# Edits to an antibody Fv against UPF0122 protein DCP46_04150

The target was UPF0122 protein DCP46_04150, from Bacillota.

Target sequence: MEKLIERGLLFDHYGGLLSEKNKRIYEAAAVDDMSLSEIAEEIGISRQAVSDTLNRTDSKLRRYEDELHLIERNRRIRDRLDKIRTILDAASDTEAGVYGKDSIGMMRGLVDSIEEEL

Starting Fv, numbered sequentially along each chain: VH: EVQLVQSGAEVKKPGASVKVSCKASGYTFTNNFMHWVRQAPGQGLEWIGYIHRKVGLTTYRRKFQGRVTMTADTSTSTVYMELSSLRSEDTAVYYCARPDDDDDDRTLAYWGQGTLVTVSS VL: DVQVTQSPSSLSASVGDRVTITCRSSQSVYYSDGIYYLSWYLHKPGKAPQLLIYEASKRASGVPDRFSGSGSGTDFTLTISSLQPEDFATYYCQQDGPLRSTFGQGTKVEIK

The predicted pose of the binder on its target:
Amino acid sequence: MEKLIERGLLFDHYGGLLSEKNKRIYEAAAVDDMSLSEIAEEIGISRQAVSDTLNRTDSKLRRYEDELHLIERNRRIRDRLDKIRTILDAASDTEAGVYGKDSIGMMRGLVDSIEEEL
Amino acid sequence: EVQLVQSGAEVKKPGASVKVSCKASGYTFTNNFMHWVRQAPGQGLEWIGYIHRKVGLTTYRRKFQGRVTMTADTSTSTVYMELSSLRSEDTAVYYCARPDDDDDDRTLAYWGQGTLVTVSS
Amino acid sequence: DVQVTQSPSSLSASVGDRVTITCRSSQSVYYSDGIYYLSWYLHKPGKAPQLLIYEASKRASGVPDRFSGSGSGTDFTLTISSLQPEDFATYYCQQDGPLRSTFGQGTKVEIK
């Protein structure tokens, strides 16, 4: 489960950089959750060749993340956006609609942080 | 065999832009990575960046960020590198280069013939 | 950016000599896939560079076996076991790791 989720994220951000053959094999595992045997039968190569390709491709896509940090950057941006939504939701629950000085400052800081990641 | 043919020499004034083309011809390879490397007179090789022709993803050396733009025209198998706000130190031979293997994104096995760009008043 | 530094900057040698050029990177070029991302190139004036060695120690297609690469971690070596007249050129190491590549400053090999 954790490996499948990681593969899905890596594929979503970096899958387009793969050769067509390796993209097809990786997509079958990462998106369609196919077994080694199922992929081997569909592609027409051995199970070991599928396993070797998946392992090499995992390493390649992880290298892209280690250098580009697109998954991590998106996570940080989403976290900051969620905090802003929480502050806004708290303000909309008050009948007076009052924002504290500290809440406005926090939202400005979060917006600035997102802009730096872009 | 794979050949990379670049556009001809250019003479530019400081502050102008230059756009160098690199056309792939020949058979057998679908590798989408194209790199650019330059060499100024009396200097070593300097990597500029790469483009993935199909996806359009680019990565540039930090010193060129904001001045270099790489684009691709897949219908003509041509990649372009544009360098703006030219300075005299941008005078160099500019090379395109690419990997051999479809799954290789970095080993520069094939090189274009080079394009001399001269920046002078 | 990862920096790579070559030594020496130039050298003079005779045909038949063993020539050794070193390359040091500012950080490891060894990645989790077990590969050292370091390459060596030969460059002659008026010609395009030529790939000699990739992954630290693998010879590119058509490169004579007098050329060899070795090393690990941050320290790498190109060796020419018996220098030939056609080997006078400038040699470059390159770290060609994840996304941003850098070249060494070059080593000019002159034949006496």
């Amino acid at each position: 489960m954790e490996k499948l989720i990681e593969r899905g994220l890596l594929f979503d951000h970096y899958g387009g950089l793969l050769s067509e053959k390796n993209k097809r094999i990786y997509e079958a595992a990462a998106v369609d959750d196919m077994s080694l045997s199922e992929i081997a039968e569909e592609i027409g190569i051995s199970r070991q060749a599928v396993s070797d390709t998946l392992n090499r491709t995992d390493s390649k896509l992880r290298r892209y993340e280690d250098e580009l940090h697109l998954i991590e950057r998106n996570r940080r941006i989403r976290d900051r956006l969620d905090k802003i939504r929480t502050i806004l939701d708290a303000a909309s629950d008050t009948e007076a609609g009052v924002y504290g000085k500290d809440s406005i400052g926090m939202m400005r800081g979060l917006v600035d942080s997102i802009e730096e990641e872009l | 065999e794979v050949q990379l043919v670049q556009s001809g020499a250019e003479v530019k004034k400081p502050g102008a832009s230059v756009k160098v083309s690199c056309k792939a011809s020949g058979y057998t390879f679908t590798n989408n990575f194209m790199h650019w490397v330059r060499q100024a007179p009396g200097q070593g090789l300097e990597w500029i960046g790469y483009i993935h022709r199909k996806v359009g993803l680019t990565t540039y050396r930090r010193k060129f960020q904001g001045r270099v733009t790489m684009t691709a025209d897949t219908s003509t198998s041509t990649v372009y590198m544009e360098l703006s706000s030219l300075r005299s130190e941008d005078t160099a031979v500019y090379y395109c280069a690419r990997p051999d293997d479809d799954d290789d994104d970095r080993t520069l096995a094939y090189w274009g013939q080079g394009t001399l760009v001269t920046v002078s008043s | 950016d990862v920096q790579v530094t070559q030594s020496p900057s130039s050298l003079s040698a005779s045909v038949g000599d063993r020539v050794t050029i070193t390359c040091r990177s500012s950080q490891s070029v060894y990645y989790s896939d077990g590969i050292y991302y370091l390459s060596w190139y030969l460059h002659k004036p008026g010609k395009a560079p030529q790939l000699l060695i990739y992954e630290a120690s693998k010879r590119a297609s058509g490169v004579p076996d007098r050329f060899s690469g070795s090393g690990s971690g941050t320290d790498f070596t190109l060796t020419i076991s018996s220098l030939q007249p056609e080997d006078f050129a400038t040699y470059y190491c390159q770290q060609d790791g994840p996304l941003r590549s850098t070249f060494g400053q070059g080593t000019k090999v002159e034949i006496k």

All structures and outcomes below were predicted, and none rests on a binding measurement.

## Step 1: heavy-chain aspartate 101 to glutamate and aspartate 103 to leucine

In CDR-H3, Asp101 had no stable contact, while Asp103 hydrogen-bonded to target Ser19, Asn22 and Lys60. The pair was predicted to strengthen binding greatly and became the template, the design on which further edits were made.

The pose shifted. Glu101 took over the bonds to Ser19 and Asn22, perhaps through its longer reach, and Leu103 only grazed Lys60. Heavy-chain Asp102 and Asp104 gained salt bridges to target Arg56 and Arg63, respectively.

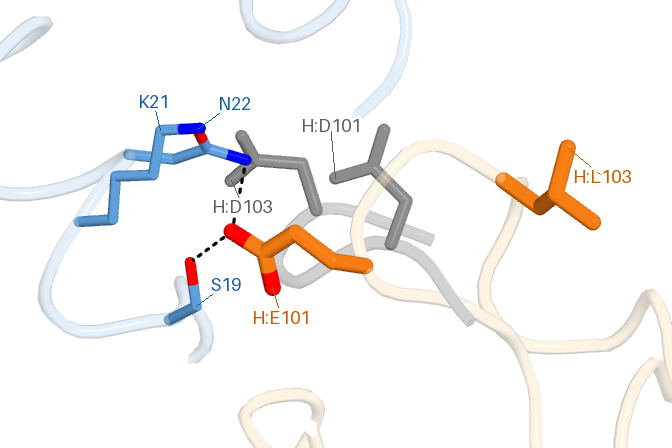
Heavy-chain aspartate 101 to glutamate and aspartate 103 to leucine near target Ser19 and Asn22, with the old binder overlaid on the new pose (old side chains gray, new orange, target blue). Throughout, dashed lines are the polar contacts of just the one model drawn; the description keeps to bonds found in a majority of the models.

## Step 2: heavy-chain lysine 54 to asparagine and glutamate 101 to leucine

Lys54 in CDR-H2 brushed target Glu20, and Glu101 bonded to target Ser19 and Asn22. The variant came out far behind the template in the prediction. No reliable pose emerged, but leucine's inability to accept those hydrogen bonds may have contributed.

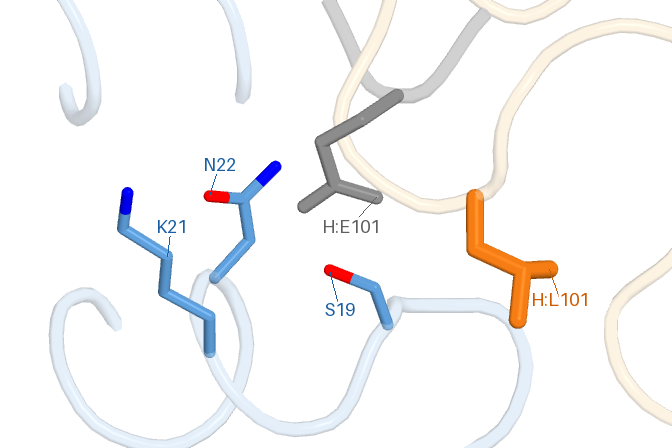
Heavy-chain glutamate 101 to leucine, with target Ser19 and Asn22.

## Step 3: heavy-chain leucine 57 to phenylalanine and aspartate 105 to isoleucine

Leu57 in CDR-H2 lightly touched target Leu17. Asp105 in CDR-H3 formed a salt bridge with target Lys60 and a hydrogen bond with target Tyr64. Predicted binding weakened sharply. The pose was uncertain, though isoleucine could have supplied neither polar interaction.

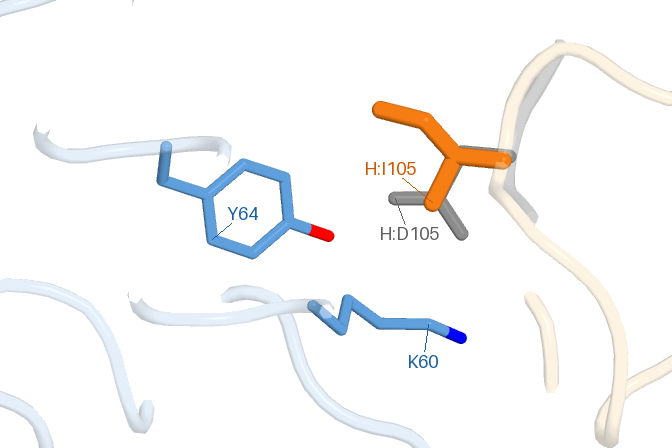
Heavy-chain aspartate 105 to isoleucine, overlaid on the template pose near target Lys60 and Tyr64.

## Step 4: heavy-chain threonine 30 to glutamine and glutamate 101 to histidine

Thr30 in CDR-H1 grazed target Ser19, one of Glu101's partners. This design fell far behind in the prediction and could not be placed reliably. Histidine can form hydrogen bonds, but its ring may have been a poor substitute for a flexible carboxylate.

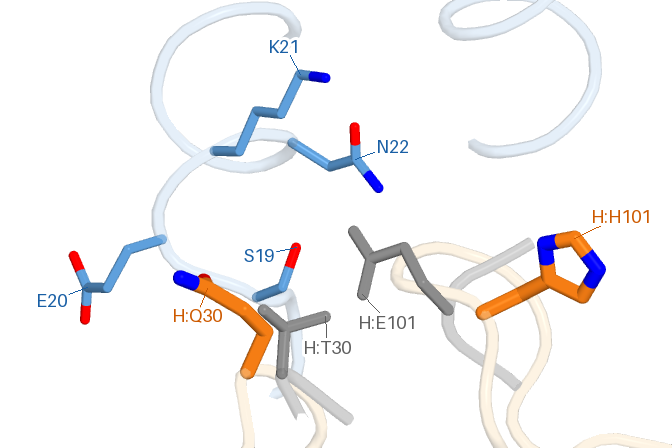
Heavy-chain threonine 30 to glutamine and glutamate 101 to histidine, with target Ser19 through Asn22.

## Step 5: light-chain serine 32 to glycine and tyrosine 37 to tryptophan

In CDR-L1, Ser32 hydrogen-bonded to target Asp66, and Tyr37 lay against target Arg63. The edits were predicted to weaken binding greatly.

Gly32 made no lasting contact, while Trp37 stayed on Arg63. The pose moved, separating heavy-chain Glu101 from target Ser19 and Asn22, and heavy-chain Asp102 from target Arg56. Either the missing hydroxyl or the larger ring could have displaced the Fv.

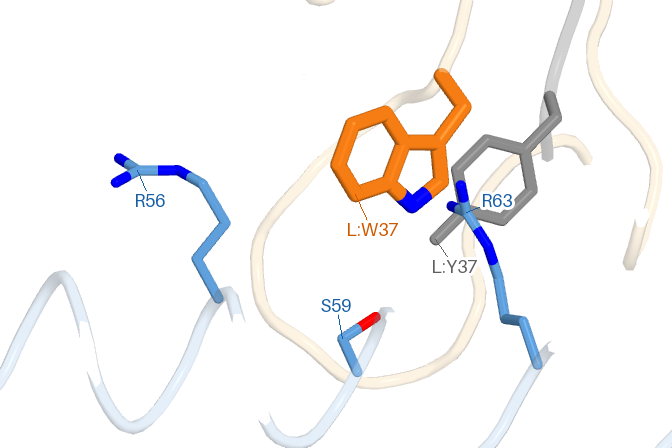
Light-chain tyrosine 37 to tryptophan, with target Arg56, Ser59 and Arg63.

## Step 6: heavy-chain asparagine 31 to glutamate and aspartate 105 to phenylalanine

Asn31 in CDR-H1 just reached target Lys60, the salt-bridge partner of Asp105. The prediction put the variant far behind.

Glu31 found no steady partner, Phe105 rested against target Tyr64, and heavy-chain Glu101 rearranged its contacts. Aromatic packing probably did not repay the lost salt bridge and hydrogen bond.

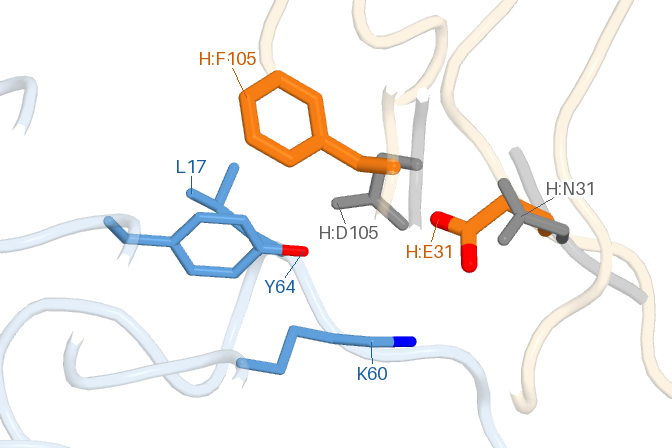
Heavy-chain asparagine 31 to glutamate and aspartate 105 to phenylalanine, with target Leu17, Lys60 and Tyr64.

## Step 7: heavy-chain asparagine 32 to arginine and leucine 103 to phenylalanine

Asn32 in CDR-H1 and Leu103 made only glancing contact with target Leu18 and Lys60, respectively. Binding was predicted to be much weaker, with no dependable pose. The larger side chains may have caused crowding, but the contacts did not explain the result.

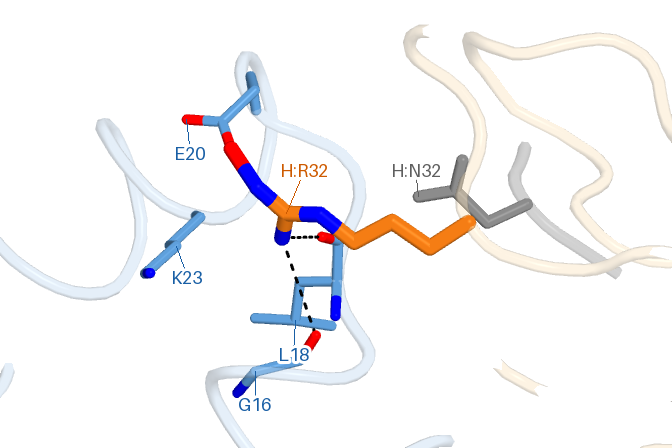
Heavy-chain asparagine 32 to arginine, with target Gly16, Leu18, Glu20 and Lys23.

## Step 8: heavy-chain aspartate 104 to leucine and arginine 106 to leucine

In CDR-H3, Asp104 paired with target Arg63. Arg106 sat near that same positive charge but formed a salt bridge with target Glu67. The variant trailed far behind in the prediction, its pose unresolved. Losing two salt bridges likely outweighed any relief from repulsion.

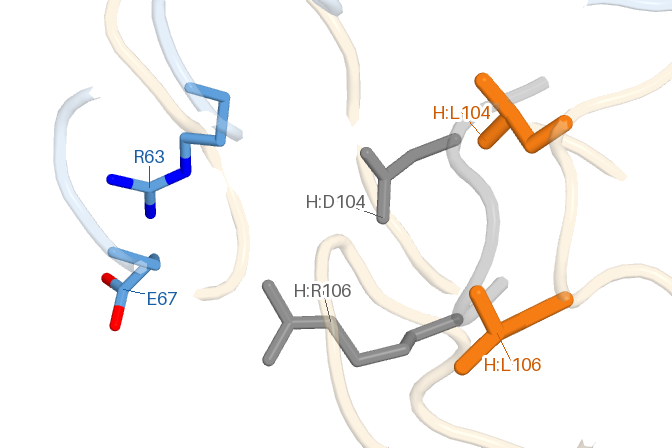
Heavy-chain aspartate 104 to leucine and arginine 106 to leucine, with target Arg63 and Glu67.

## Step 9: light-chain tyrosine 31 to phenylalanine and serine 32 to arginine

Tyr31 in CDR-L1 lay across target Arg63, Asp66 and Glu67, hydrogen-bonding to the last, while Ser32 bonded to Asp66. Predicted binding was essentially unchanged, and the template was kept.

Phe31 lost steady contact. Arg32 formed a salt bridge with Asp66, although close to the like charge of target Arg62, and heavy-chain Tyr50 gained a hydrogen bond to Glu67. Gains and losses appeared to cancel.

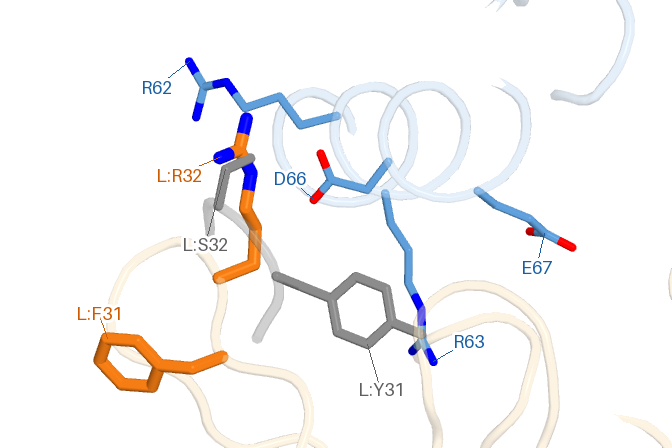
Light-chain tyrosine 31 to phenylalanine and serine 32 to arginine, with target Arg62, Arg63, Asp66 and Glu67.

## Step 10: heavy-chain glutamate 101 to tyrosine and leucine 103 to valine

Glu101 held target Ser19 and Asn22, and Leu103 skimmed target Lys60. The edits were predicted to weaken binding severely and gave no trustworthy pose. Together with the leucine and histidine variants, this suggested a preference for glutamate at 101, although each carried a second edit.

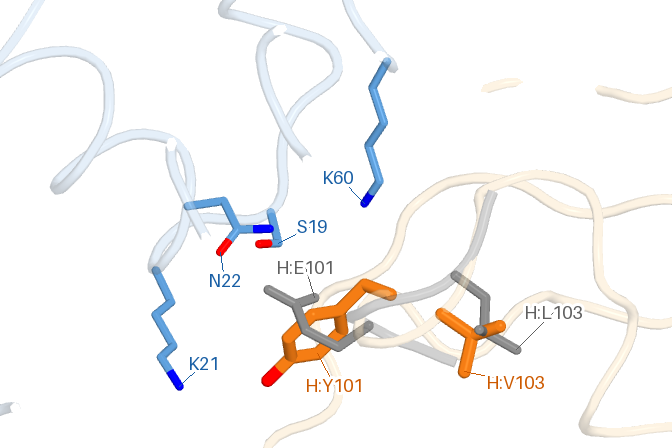
Heavy-chain glutamate 101 to tyrosine and leucine 103 to valine, with target Ser19, Asn22 and Lys60.

## Step 11: light-chain aspartate 33 to asparagine and aspartate 96 to histidine

Asp33 in CDR-L1 rested on target Ser59, and Asp96 in CDR-L3 formed a salt bridge with target Arg63. The pair came out behind in the prediction.

Asn33 still touched Ser59, but His96 made only a backbone hydrogen bond to Arg63. Heavy-chain salt bridges to target Arg56 and Glu67 also disappeared. Removing negative charge beside Arg63 was a plausible cause.

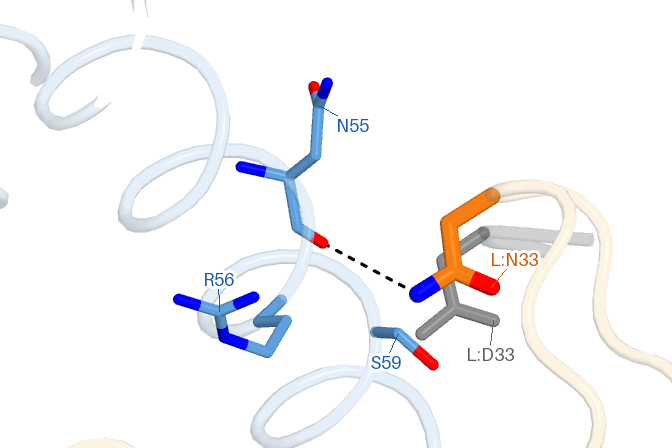
Light-chain aspartate 33 to asparagine near target Arg56 and Ser59, with the old binder overlaid on the new pose.

## Step 12: light-chain tyrosine 31 to arginine and tyrosine 37 to arginine

Both tyrosines contacted target Arg63, and Tyr31 also reached target Asp66 and Glu67. The edits weakened predicted binding.

Arg31 had no stable partner, and Arg37 pressed a positive charge against Arg63. Repulsion and the loss of Tyr31's contacts may both have mattered.

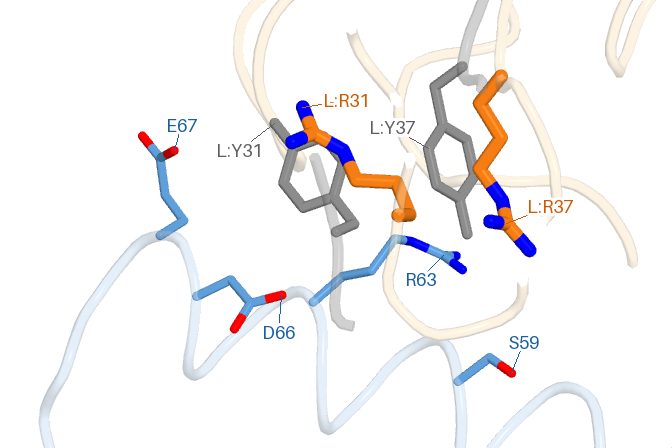
Light-chain tyrosine 31 to arginine and tyrosine 37 to arginine, with target Arg63, Asp66 and Glu67.

## Step 13: heavy-chain leucine 57 to phenylalanine and arginine 106 to glutamate

Leu57 grazed target Leu17, while Arg106 paired with target Glu67 near target Arg63. In the prediction, the design came out far behind.

Phe57 settled against target Leu17 and Leu68, but Glu106 scarcely met Arg63. The pose shifted, breaking the hydrogen bonds of heavy-chain Glu101 and the salt bridge of neighboring Asp102. As in step 8, the bridge to Glu67 may have been worth the nearby repulsion, though Phe57 could also have moved the Fv.

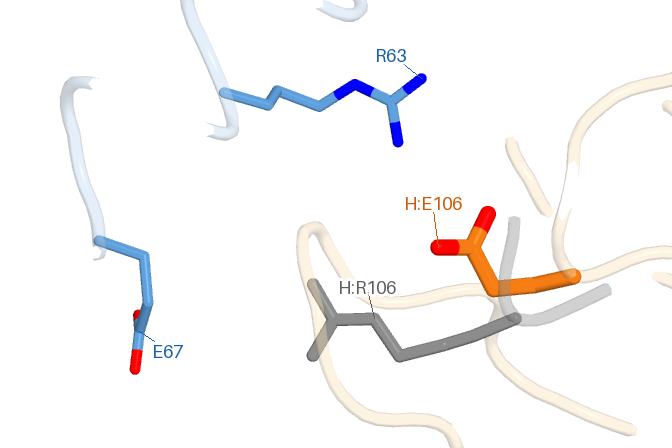
Heavy-chain arginine 106 to glutamate, with target Arg63 and Glu67.

## Step 14: heavy-chain aspartate 105 to tyrosine and light-chain tyrosine 37 to glutamine

Asp105 engaged target Lys60 and Tyr64, and Tyr37 flanked target Arg63. A large loss of binding was predicted, without a credible pose. The missing charge at 105, the missing ring at 37, or both could have been responsible.

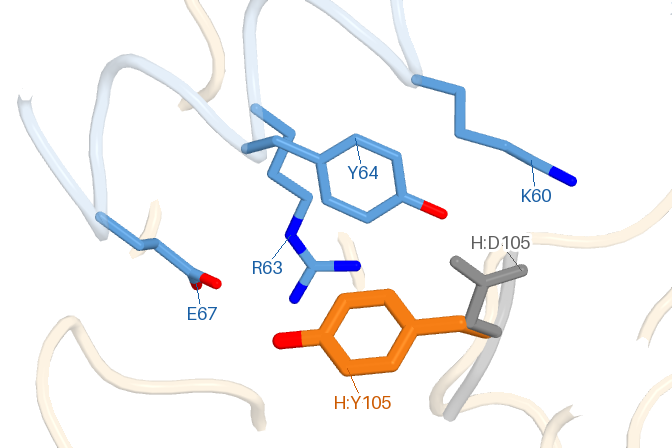
Heavy-chain aspartate 105 to tyrosine, overlaid on the template pose near target Lys60, Arg63 and Tyr64.

## Step 15: heavy-chain histidine 52 to isoleucine and aspartate 105 to tyrosine

His52 in CDR-H2 lay against target Leu17 and hydrogen-bonded to its backbone, while Asp105 linked target Lys60 and Tyr64. The variant landed far behind in the prediction, and its placement was uncertain. Isoleucine's side chain could not keep histidine's bond, and every replacement at 105 had traded a small acid for uncharged bulk, which probably suited Lys60 poorly.

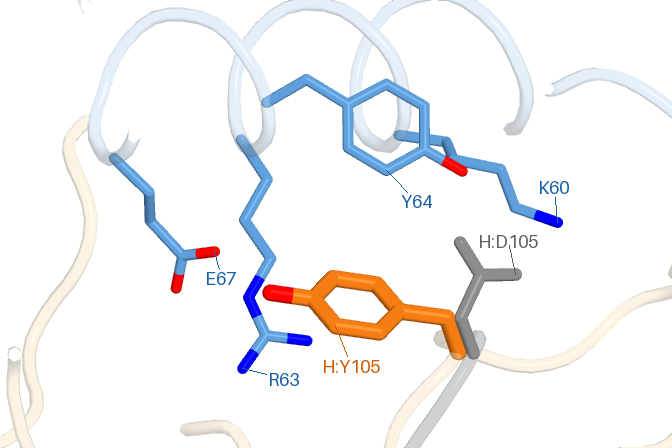
Heavy-chain aspartate 105 to tyrosine, superposed on the template pose beside target Lys60, Tyr64 and Glu67.

## Step 16: light-chain aspartate 33 to asparagine and aspartate 96 to glutamate

Asp33 touched target Ser59, and Asp96 paired with target Arg63. The edits were predicted to strengthen binding, and the variant became the template.

Asn33 added a hydrogen bond to the backbone of Ser59. Glu96 kept the salt bridge and added a backbone hydrogen bond to Arg63. This design differed from that of step 11 only at 96, so glutamate was favored over histidine there, probably for its charge. The gain over the previous template could have come from either edit.

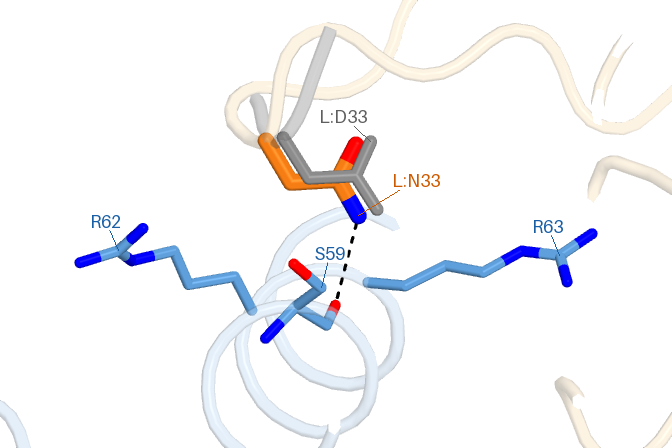
Light-chain aspartate 33 to asparagine, with target Ser59, Arg62 and Arg63.

## Final design and target preferences

The best design carried the edits of steps 1 and 16: heavy-chain Glu101 and Leu103, and light-chain Asn33 and Glu96. It came out far ahead of the start in the prediction, with moderate confidence in its interface.

Final sequence: VH: EVQLVQSGAEVKKPGASVKVSCKASGYTFTNNFMHWVRQAPGQGLEWIGYIHRKVGLTTYRRKFQGRVTMTADTSTSTVYMELSSLRSEDTAVYYCARPDEDLDDRTLAYWGQGTLVTVSS VL: DVQVTQSPSSLSASVGDRVTITCRSSQSVYYSNGIYYLSWYLHKPGKAPQLLIYEASKRASGVPDRFSGSGSGTDFTLTISSLQPEDFATYYCQQEGPLRSTFGQGTKVEIK

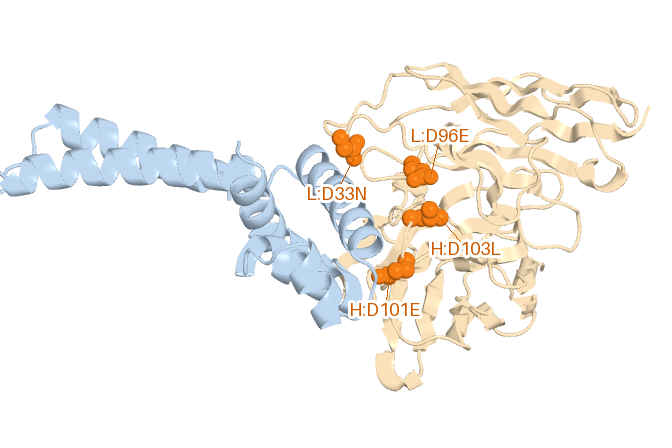
The final complex, with the target pale blue, the binder pale orange and side chains that differ from the start as orange spheres.

The predictions favored an acidic heavy-chain CDR-H3. Glu101 hydrogen-bonded to target Ser19 and Asn22, while Asp102, Asp105 and Asp104 met Arg56, Lys60 and Arg63, respectively, along a target helix. Heavy-chain Lys54 and Arg106 supplied positive charges for target Glu20 and Glu67, and heavy-chain His52 held target Leu17.

On the light chain, they favored an acid at 96 and tyrosine at 37 around target Arg63, with polar side chains at 32 and 33 for target Asp66 and Ser59. Light-chain Tyr31 and Leu99 added packing around target Glu67, though Tyr31 was replaceable in one pairing and Leu99 was never varied.

The predictions disfavored hydrophobic or aromatic replacements for the CDR-H3 acids, removal of heavy-chain Arg106, and added positive charge directly against target Arg63. Because all edits came in pairs, these single-position preferences remained largely inferences.